Side-chain edits in a nanobody designed against a TetR-type protein

One glutamate stands out on the mostly helical site used here: in the starting model, it hydrogen-bonds to three consecutive backbone positions of the binder. It belongs to the target, an HTH tetR-type domain-containing protein from Bacillales. The binder is a 114-residue nanobody. All structures and binding effects described here are computed, and none is measured.

Target sequence: MSPREDQQSRKQHILEAAAVLFAERGYYKTTTADVARAVGVTQPYVFHFFKSKEELYLAVLEQASKQIYYAFESVEARPEELKESLGLAFAKLLETHRNEILLVMMSYAIPEPAVREFTRQCFDVVYDRLKARFEQAGFPNPGNEASAFIGTGLVISLSESVGLSKLLPWC

Starting nanobody: QVQLVESGGGLVQAEGSLRLSCLVSGDTFNFFLMGWYRQAPGKQREFVARIFRFLEPEYADSVRGRFTISKDNSKKTLYLQMGSLQPEDTAVYYCRLHGPGDYWGQGTQVTVSS

Predicted complex (target, then binder):
Amino acid sequence: MSPREDQQSRKQHILEAAAVLFAERGYYKTTTADVARAVGVTQPYVFHFFKSKEELYLAVLEQASKQIYYAFESVEARPEELKESLGLAFAKLLETHRNEILLVMMSYAIPEPAVREFTRQCFDVVYDRLKARFEQAGFPNPGNEASAFIGTGLVISLSESVGLSKLLPWC
Amino acid sequence: QVQLVESGGGLVQAEGSLRLSCLVSGDTFNFFLMGWYRQAPGKQREFVARIFRFLEPEYADSVRGRFTISKDNSKKTLYLQMGSLQPEDTAVYYCRLHGPGDYWGQGTQVTVSS
């Protein structure tokens, strides 16, 4: 493994530890010192990759948003199966990447301007992609379908966060 | 309103290099997805490279190791450094910025002669 690949691996470990801590303690209570301690590195080492707690948090959100984007992009389904297949892809991400997915789904509640703007961009991209998928599949109101699908994702995220499964429309 | 202007295309011999630029005009350069796509004659448009704000860039397998995507925030410019060019890289190259909004450039022709 090259030195460049070792640094990329260490950066990813910091992101993973950060996602856990942000999910457990919230944005405001988590510090970069906590993240450094969890990874077994110094705080200056964390700052080598991320110039602030805010940048580290945004990087976690970017990772989660990328995973959602590609999970949906990878879905191949006939029109009548599309919503179910996209839903299963999202459910799989919650199973495999729980913390960062829940973080991006709830990031609208953090009142920091940079976080809200980044969240807006993430949902904008997902909305446009879902709308295009539903339009190509022949749905009569693809924008409404995209909004409703995102709304279902929010209900699922709430259900997972507080352990209240009766909120799920299919359960 | 956002506009994208690609430049830097042209004719180059195999094994040569080119650097494409995409100048962004508008209020913002902080897009969630920023990247390059290409379309060869008679083929579908395909992904080439994508850059993120905080994560490592991504590349299509066909260009990995030969192309490098980068950006300069102060110049509001997205770049594609293309090395070890082959005739199969001949295409119209488009920059794309998405989130907020979805914007495509008009394209710049790259022709690689054998």

Numbering runs sequentially along each chain, without an antibody scheme, and residues are the binder's unless marked as the target's. Each mutant is made from, and compared with, the template, meaning the best design so far.

Mutant 1. Phe31→Ile in CDR1 is predicted to reduce binding. Phenylalanine only grazes target Gln121, and isoleucine grazes target Gln121 and Val125. Despite some new CDR2 contacts, Asn30 loses its backbone hydrogen bond to target Gln121, and Phe32 loses target Glu62 and Phe118. The cost may therefore come through the neighbouring residues.

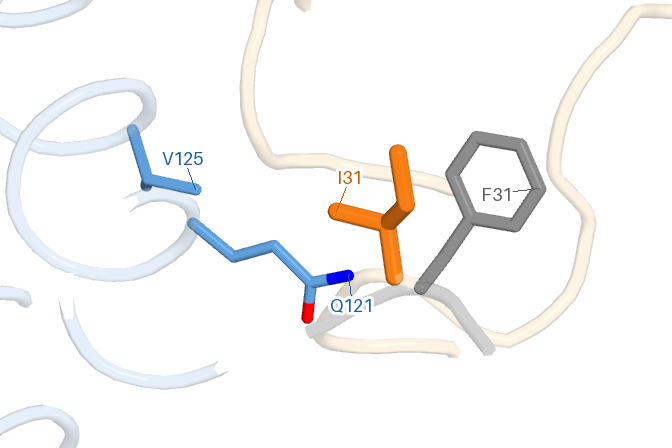
Phe31→Ile near target Gln121 and Val125, with the old side chain gray, the new one orange and target residues blue. Here and below, any dashes link polar atoms that lie close in one sampled model; the description keeps to bonds found in a majority of the models.

Mutant 2. For Asn30→Ser in CDR1, the computed call is that binding is about flat. Both residues hydrogen-bond to target Gln121 through the backbone, which probably explains why a shorter polar side chain serves equally well. The template stays as it is.

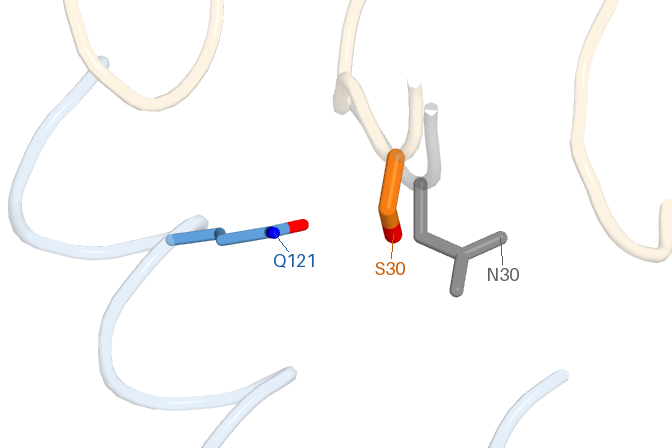
Asn30→Ser beside target Gln121.

Mutant 3. Leu55→Tyr in CDR2 greatly weakens predicted binding. Leucine lies against target Glu62, Gln63 and Lys66, and its backbone bonds to that glutamate. The mutant cannot be placed reliably, so its contacts are unknown, but a long, rigid ring may fit poorly where a compact aliphatic group sits.

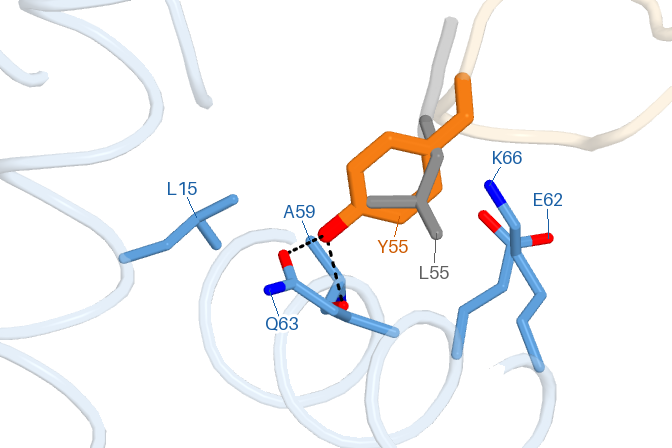
Leu55→Tyr with target Leu15, Ala59, Glu62, Gln63 and Lys66.

Mutant 4. The computed verdict on Arg53→Gly in CDR2 is sharply reduced binding. Arginine rests against target Phe118 and makes a backbone hydrogen bond to target Glu62. No dependable complex emerges with glycine, which removes the side chain and may also loosen the loop.

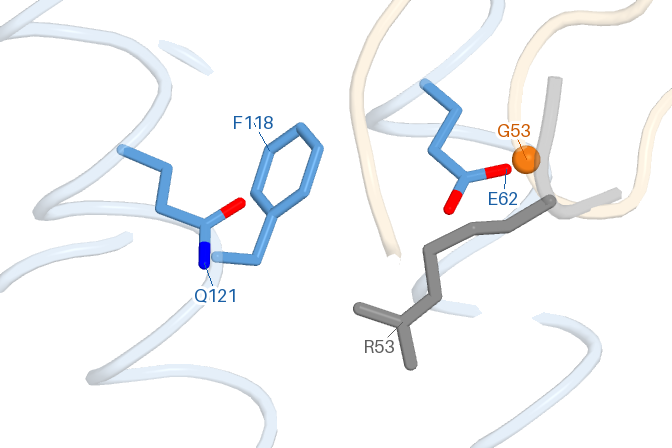
Arg53→Gly with target Glu62, Phe118 and Gln121.

Mutant 5. Arg50→Lys in CDR2 is likely to be highly detrimental to binding. Arginine both lies against target Tyr70 and hydrogen-bonds to it, whereas the mutant has no credible docked position. Lysine keeps the charge, so the reach and flat shape of the guanidinium group appear to matter.

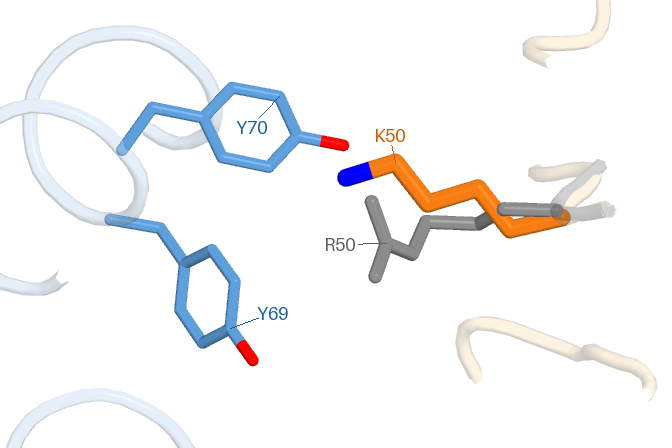
Arg50→Lys near target Tyr69 and Tyr70, with the mutant laid onto the template's pose.

Mutant 6. Against the template, the Phe32→Ser mutant in CDR1 is probably the weaker binder. The ring touches target Glu62, Ser65, Phe118, Cys122 and Val125, while serine holds no steady contact. The nanobody shifts, and Leu33 and His98 both leave target Val125. A small polar group seems ill suited to this largely nonpolar patch.

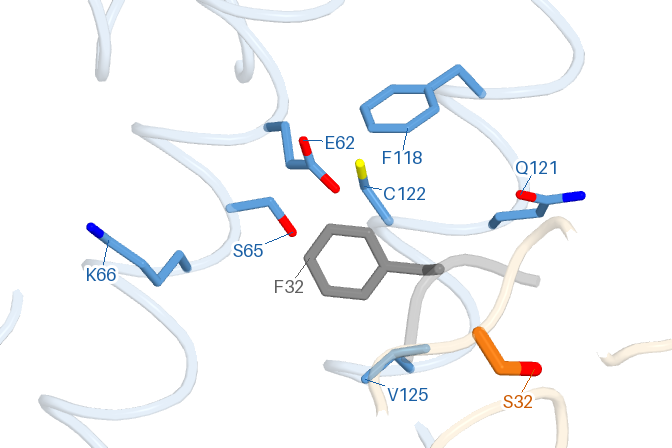
Phe32→Ser with nearby target residues including Ser65, Phe118, Cys122 and Val125.

Mutant 7. Leu55→Glu in CDR2 together with Gly99→Thr in CDR3 is predicted to reduce binding severely. The model cannot settle on a placement. Glutamate would replace leucine's nonpolar contact with a like charge beside target Glu62, and threonine adds bulk where glycine skims target Gln121, Asp124 and Val125. This mutant does not separate the two effects.

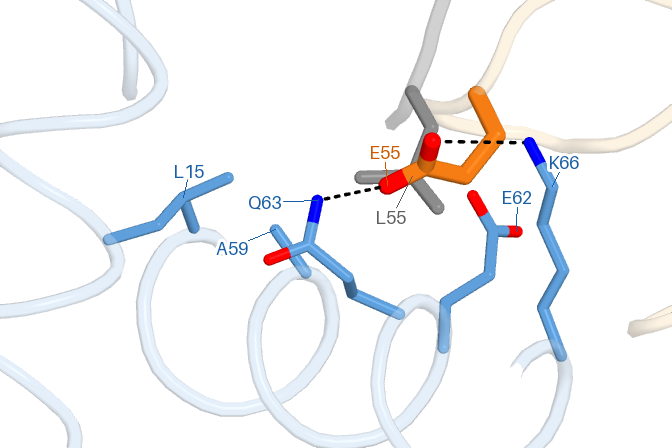
Leu55→Glu with target Leu15, Ala59, Glu62, Gln63 and Lys66.

Mutant 8. The computed call for Gly99→Phe is that binding is down. The ring makes fuller contact with target Gln121, Asp124 and Val125. However, Asn30 and Pro100 lose their hold on target Gln121, and Phe32 leaves target Cys122. The added bulk appears to displace more useful contacts than it supplies.

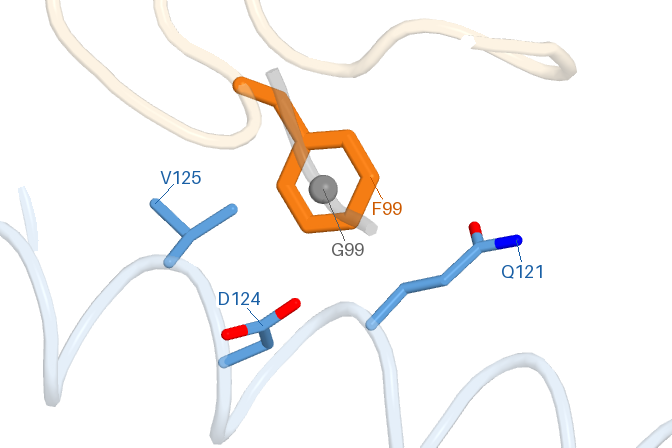
Gly99→Phe with target Gln121, Asp124 and Val125.

Mutant 9. Arg53→Tyr weakens modelled binding. The backbone bond to target Glu62 survives, but the contact with target Phe118 passes to Phe54. Further away, His98 loses target Asp128, and Asn30 loses its bond to target Gln121. Tyrosine costs less than glycine did, suggesting that a side chain helps here and that arginine's length or charge suits best.

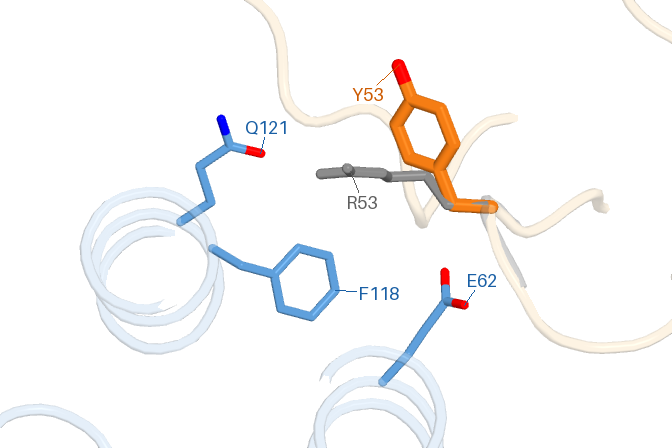
Arg53→Tyr with target Glu62, Phe118 and Gln121.

Mutant 10. The predicted verdict on Glu58→Leu in CDR2 is greatly reduced binding. Glutamate forms a salt bridge with target Lys66, and both touches and hydrogen-bonds to target Tyr70. Leucine can make neither polar interaction, a plausible reason why the mutant's position on the target is left uncertain.

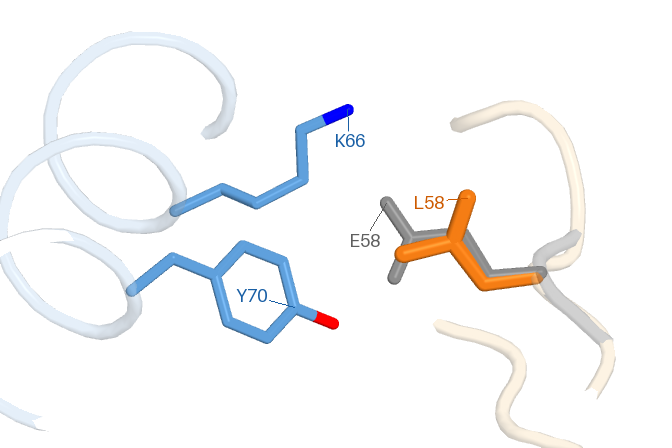
Glu58→Leu near target Lys66 and Tyr70, with the mutant laid onto the template's pose.

Mutant 11. Arg50→Lys combined with Phe54→Trp, both in CDR2, is likely to be very detrimental to binding. Phe54 lies against target Glu55, Leu58, Ala59 and Glu62, but no trustworthy complex shows how the larger ring would sit. Lys50 alone already causes a large predicted loss, so tryptophan cannot be judged.

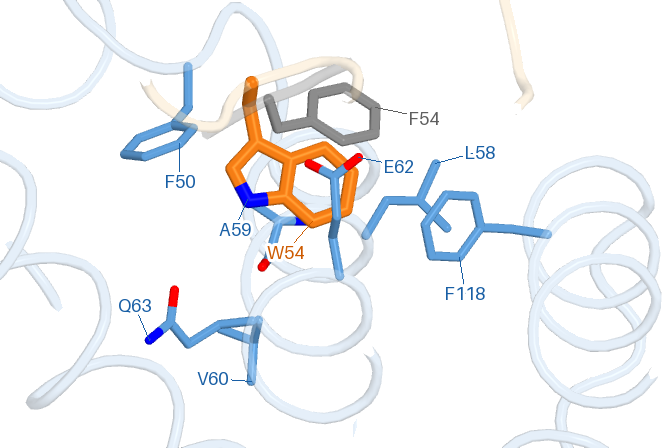
Phe54→Trp near target residues including Leu58, Ala59, Glu62 and Phe118, with the mutant laid onto the template's pose.

Mutant 12. With Glu58→Ile in CDR2 and His98→Tyr in CDR3, the mutant is probably a far weaker binder than the template. Its placement is unresolved. Histidine touches target Val125 and hydrogen-bonds to target Asp128, and tyrosine may disturb this. Yet isoleucine, like leucine, removes the carboxylate at position 58, which could suffice to explain the loss.

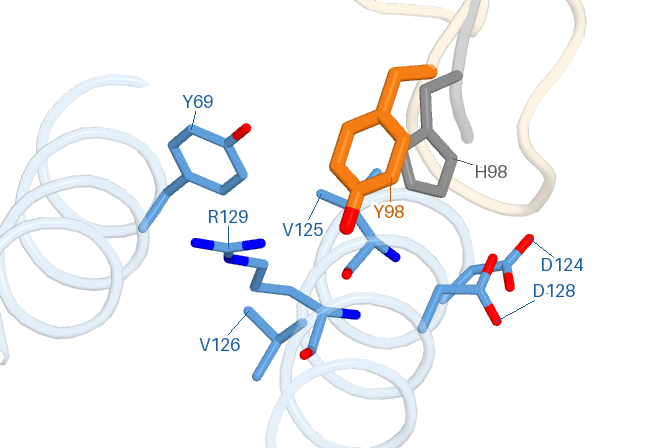
His98→Tyr near target residues including Tyr69, Val125 and Asp128, with the mutant laid onto the template's pose.

Mutant 13. Phe54→Tyr with Glu56→Asp, both in CDR2, is predicted to improve binding. Tyrosine keeps the ring's contacts and the backbone bonds to target Lys11 and Glu62, and also reaches target Phe118. Aspartate gives up target Gln8 but retains the salt bridge to target Lys11, while Phe32 loses target Glu62. Broader aromatic contact or the shorter acid could be responsible, as neither is tested alone. Both edits enter the template.

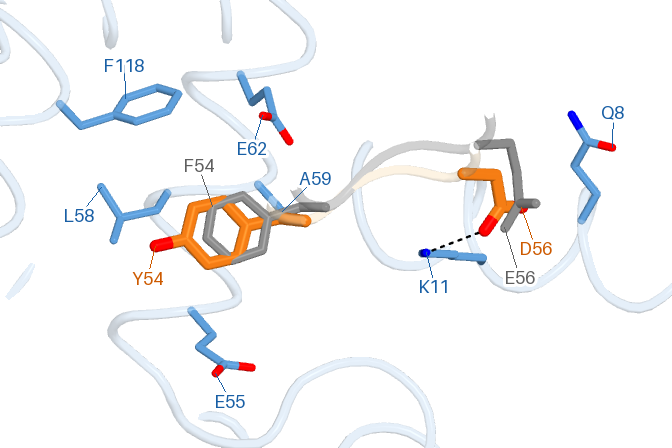
Phe54→Tyr and Glu56→Asp with target Gln8, Lys11, Glu55, Leu58, Ala59, Glu62 and Phe118.

Mutant 14. For Phe32→Val, the computed call is roughly flat binding. Valine keeps target Phe118 and Gln121 but loses target Ser65, Cys122 and Val125, and Arg96 comes close to the like-charged target Arg129. These contacts do not explain the even result. Comparison with serine, tested on the earlier template, suggests that nonpolar character matters more than size. Phe32 is retained.

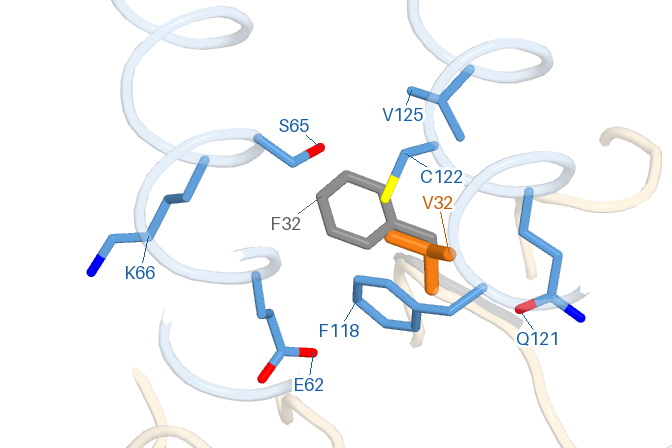
Phe32→Val with nearby target residues including Ser65, Phe118, Gln121, Cys122 and Val125.

Mutant 15. Gly99→Thr, now on its own, weakens predicted binding. Threonine rests on target Val125 and Phe32 regains target Glu62, but Asn30 loses its bond to target Gln121, as it does with Phe99. The loop may need glycine's small size or backbone freedom to sit close to this helix.

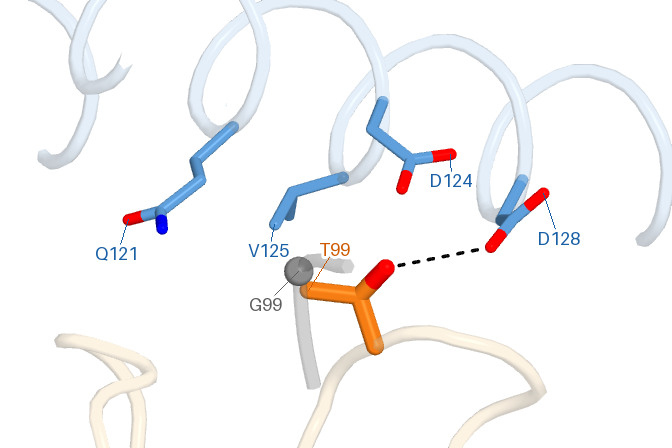
Gly99→Thr with target Gln121, Asp124, Val125 and Asp128.

Mutant 16. The computed verdict on His98→Leu is improved binding. Leucine gives up the hydrogen bond to target Asp128, keeps target Val125 and adds target Tyr69. Arg96 now hydrogen-bonds to that tyrosine, though it also nears target Arg129, and the Gly99 backbone bonds to target Gln121. Nonpolar contact and a better-seated CDR3 seem to outweigh the lost bond. The edit joins the template.

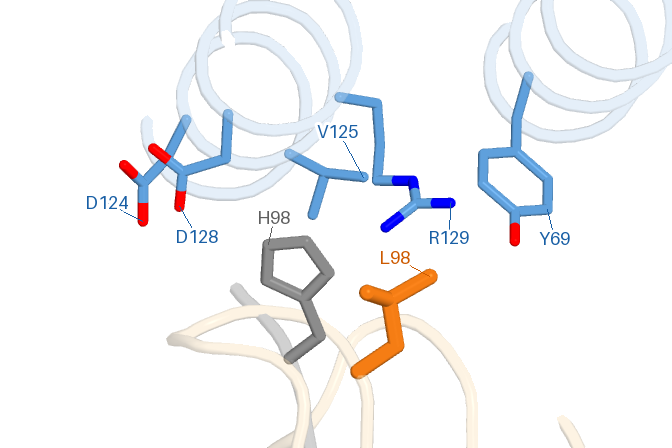
His98→Leu with target Tyr69, Asp124, Val125, Asp128 and Arg129.

Mutant 17. Leu98→Lys is likely to be strongly detrimental to binding. The nanobody adopts a different pose, with lysine against target Trp170 instead of target Tyr69 and Val125. A charged group is presumably unwelcome on the surface that leucine covers, despite the acidic target Asp128 nearby.

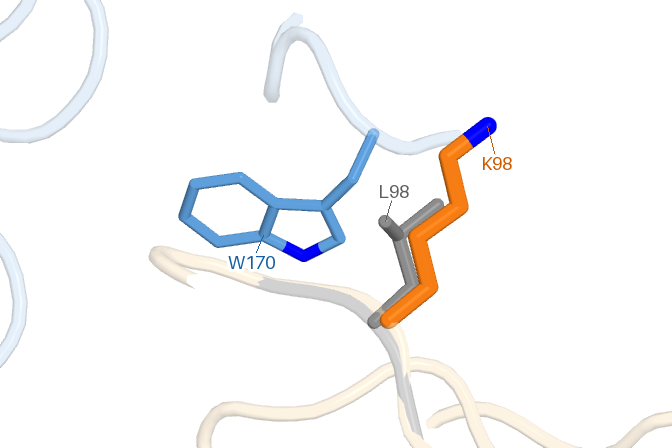
Leu98→Lys near target Trp170, with the template laid onto the new pose.

The best design overall is mutant 16, carrying Phe54→Tyr, Glu56→Asp and His98→Leu. It is predicted to bind far better than the starting nanobody, and its interface is modelled with confidence.

Final nanobody: QVQLVESGGGLVQAEGSLRLSCLVSGDTFNFFLMGWYRQAPGKQREFVARIFRYLDPEYADSVRGRFTISKDNSKKTLYLQMGSLQPEDTAVYYCRLLGPGDYWGQGTQVTVSS

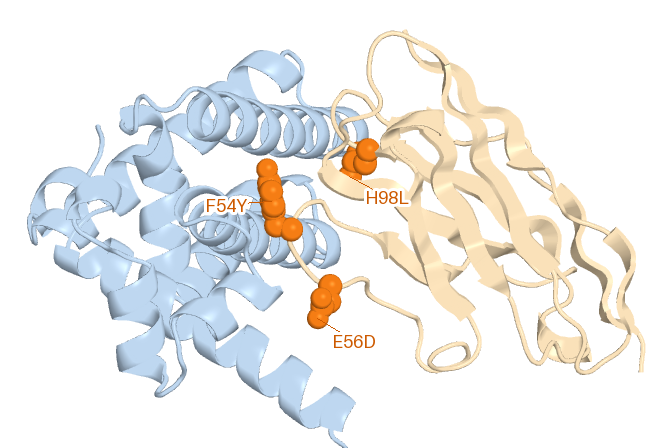
The final complex, with the target pale blue, the binder pale orange and side chains that differ from the start as orange spheres.

Against this target, the predictions favor a CDR2 that presents the backbone of positions 53 to 55 to target Glu62, with arginine at 53, an aromatic ring at 54 and leucine at 55. Tyr54 is favored as a pair with Asp56, which meets target Lys11. Arg50 and Glu58 supply the polar contacts to target Tyr70, with Glu58 also bridging to target Lys66. In the other loops, the predictions favor nonpolar side chains at 32 and 98, facing the patch around target Tyr69, Phe118 and Val125, along with phenylalanine at 31 and glycine at 99. Position 30 accepts asparagine or serine. The changes to avoid are lysine at 50 or 98, glycine or tyrosine at 53, tyrosine at 55, a nonpolar residue at 58, serine at 32 and added bulk at 99.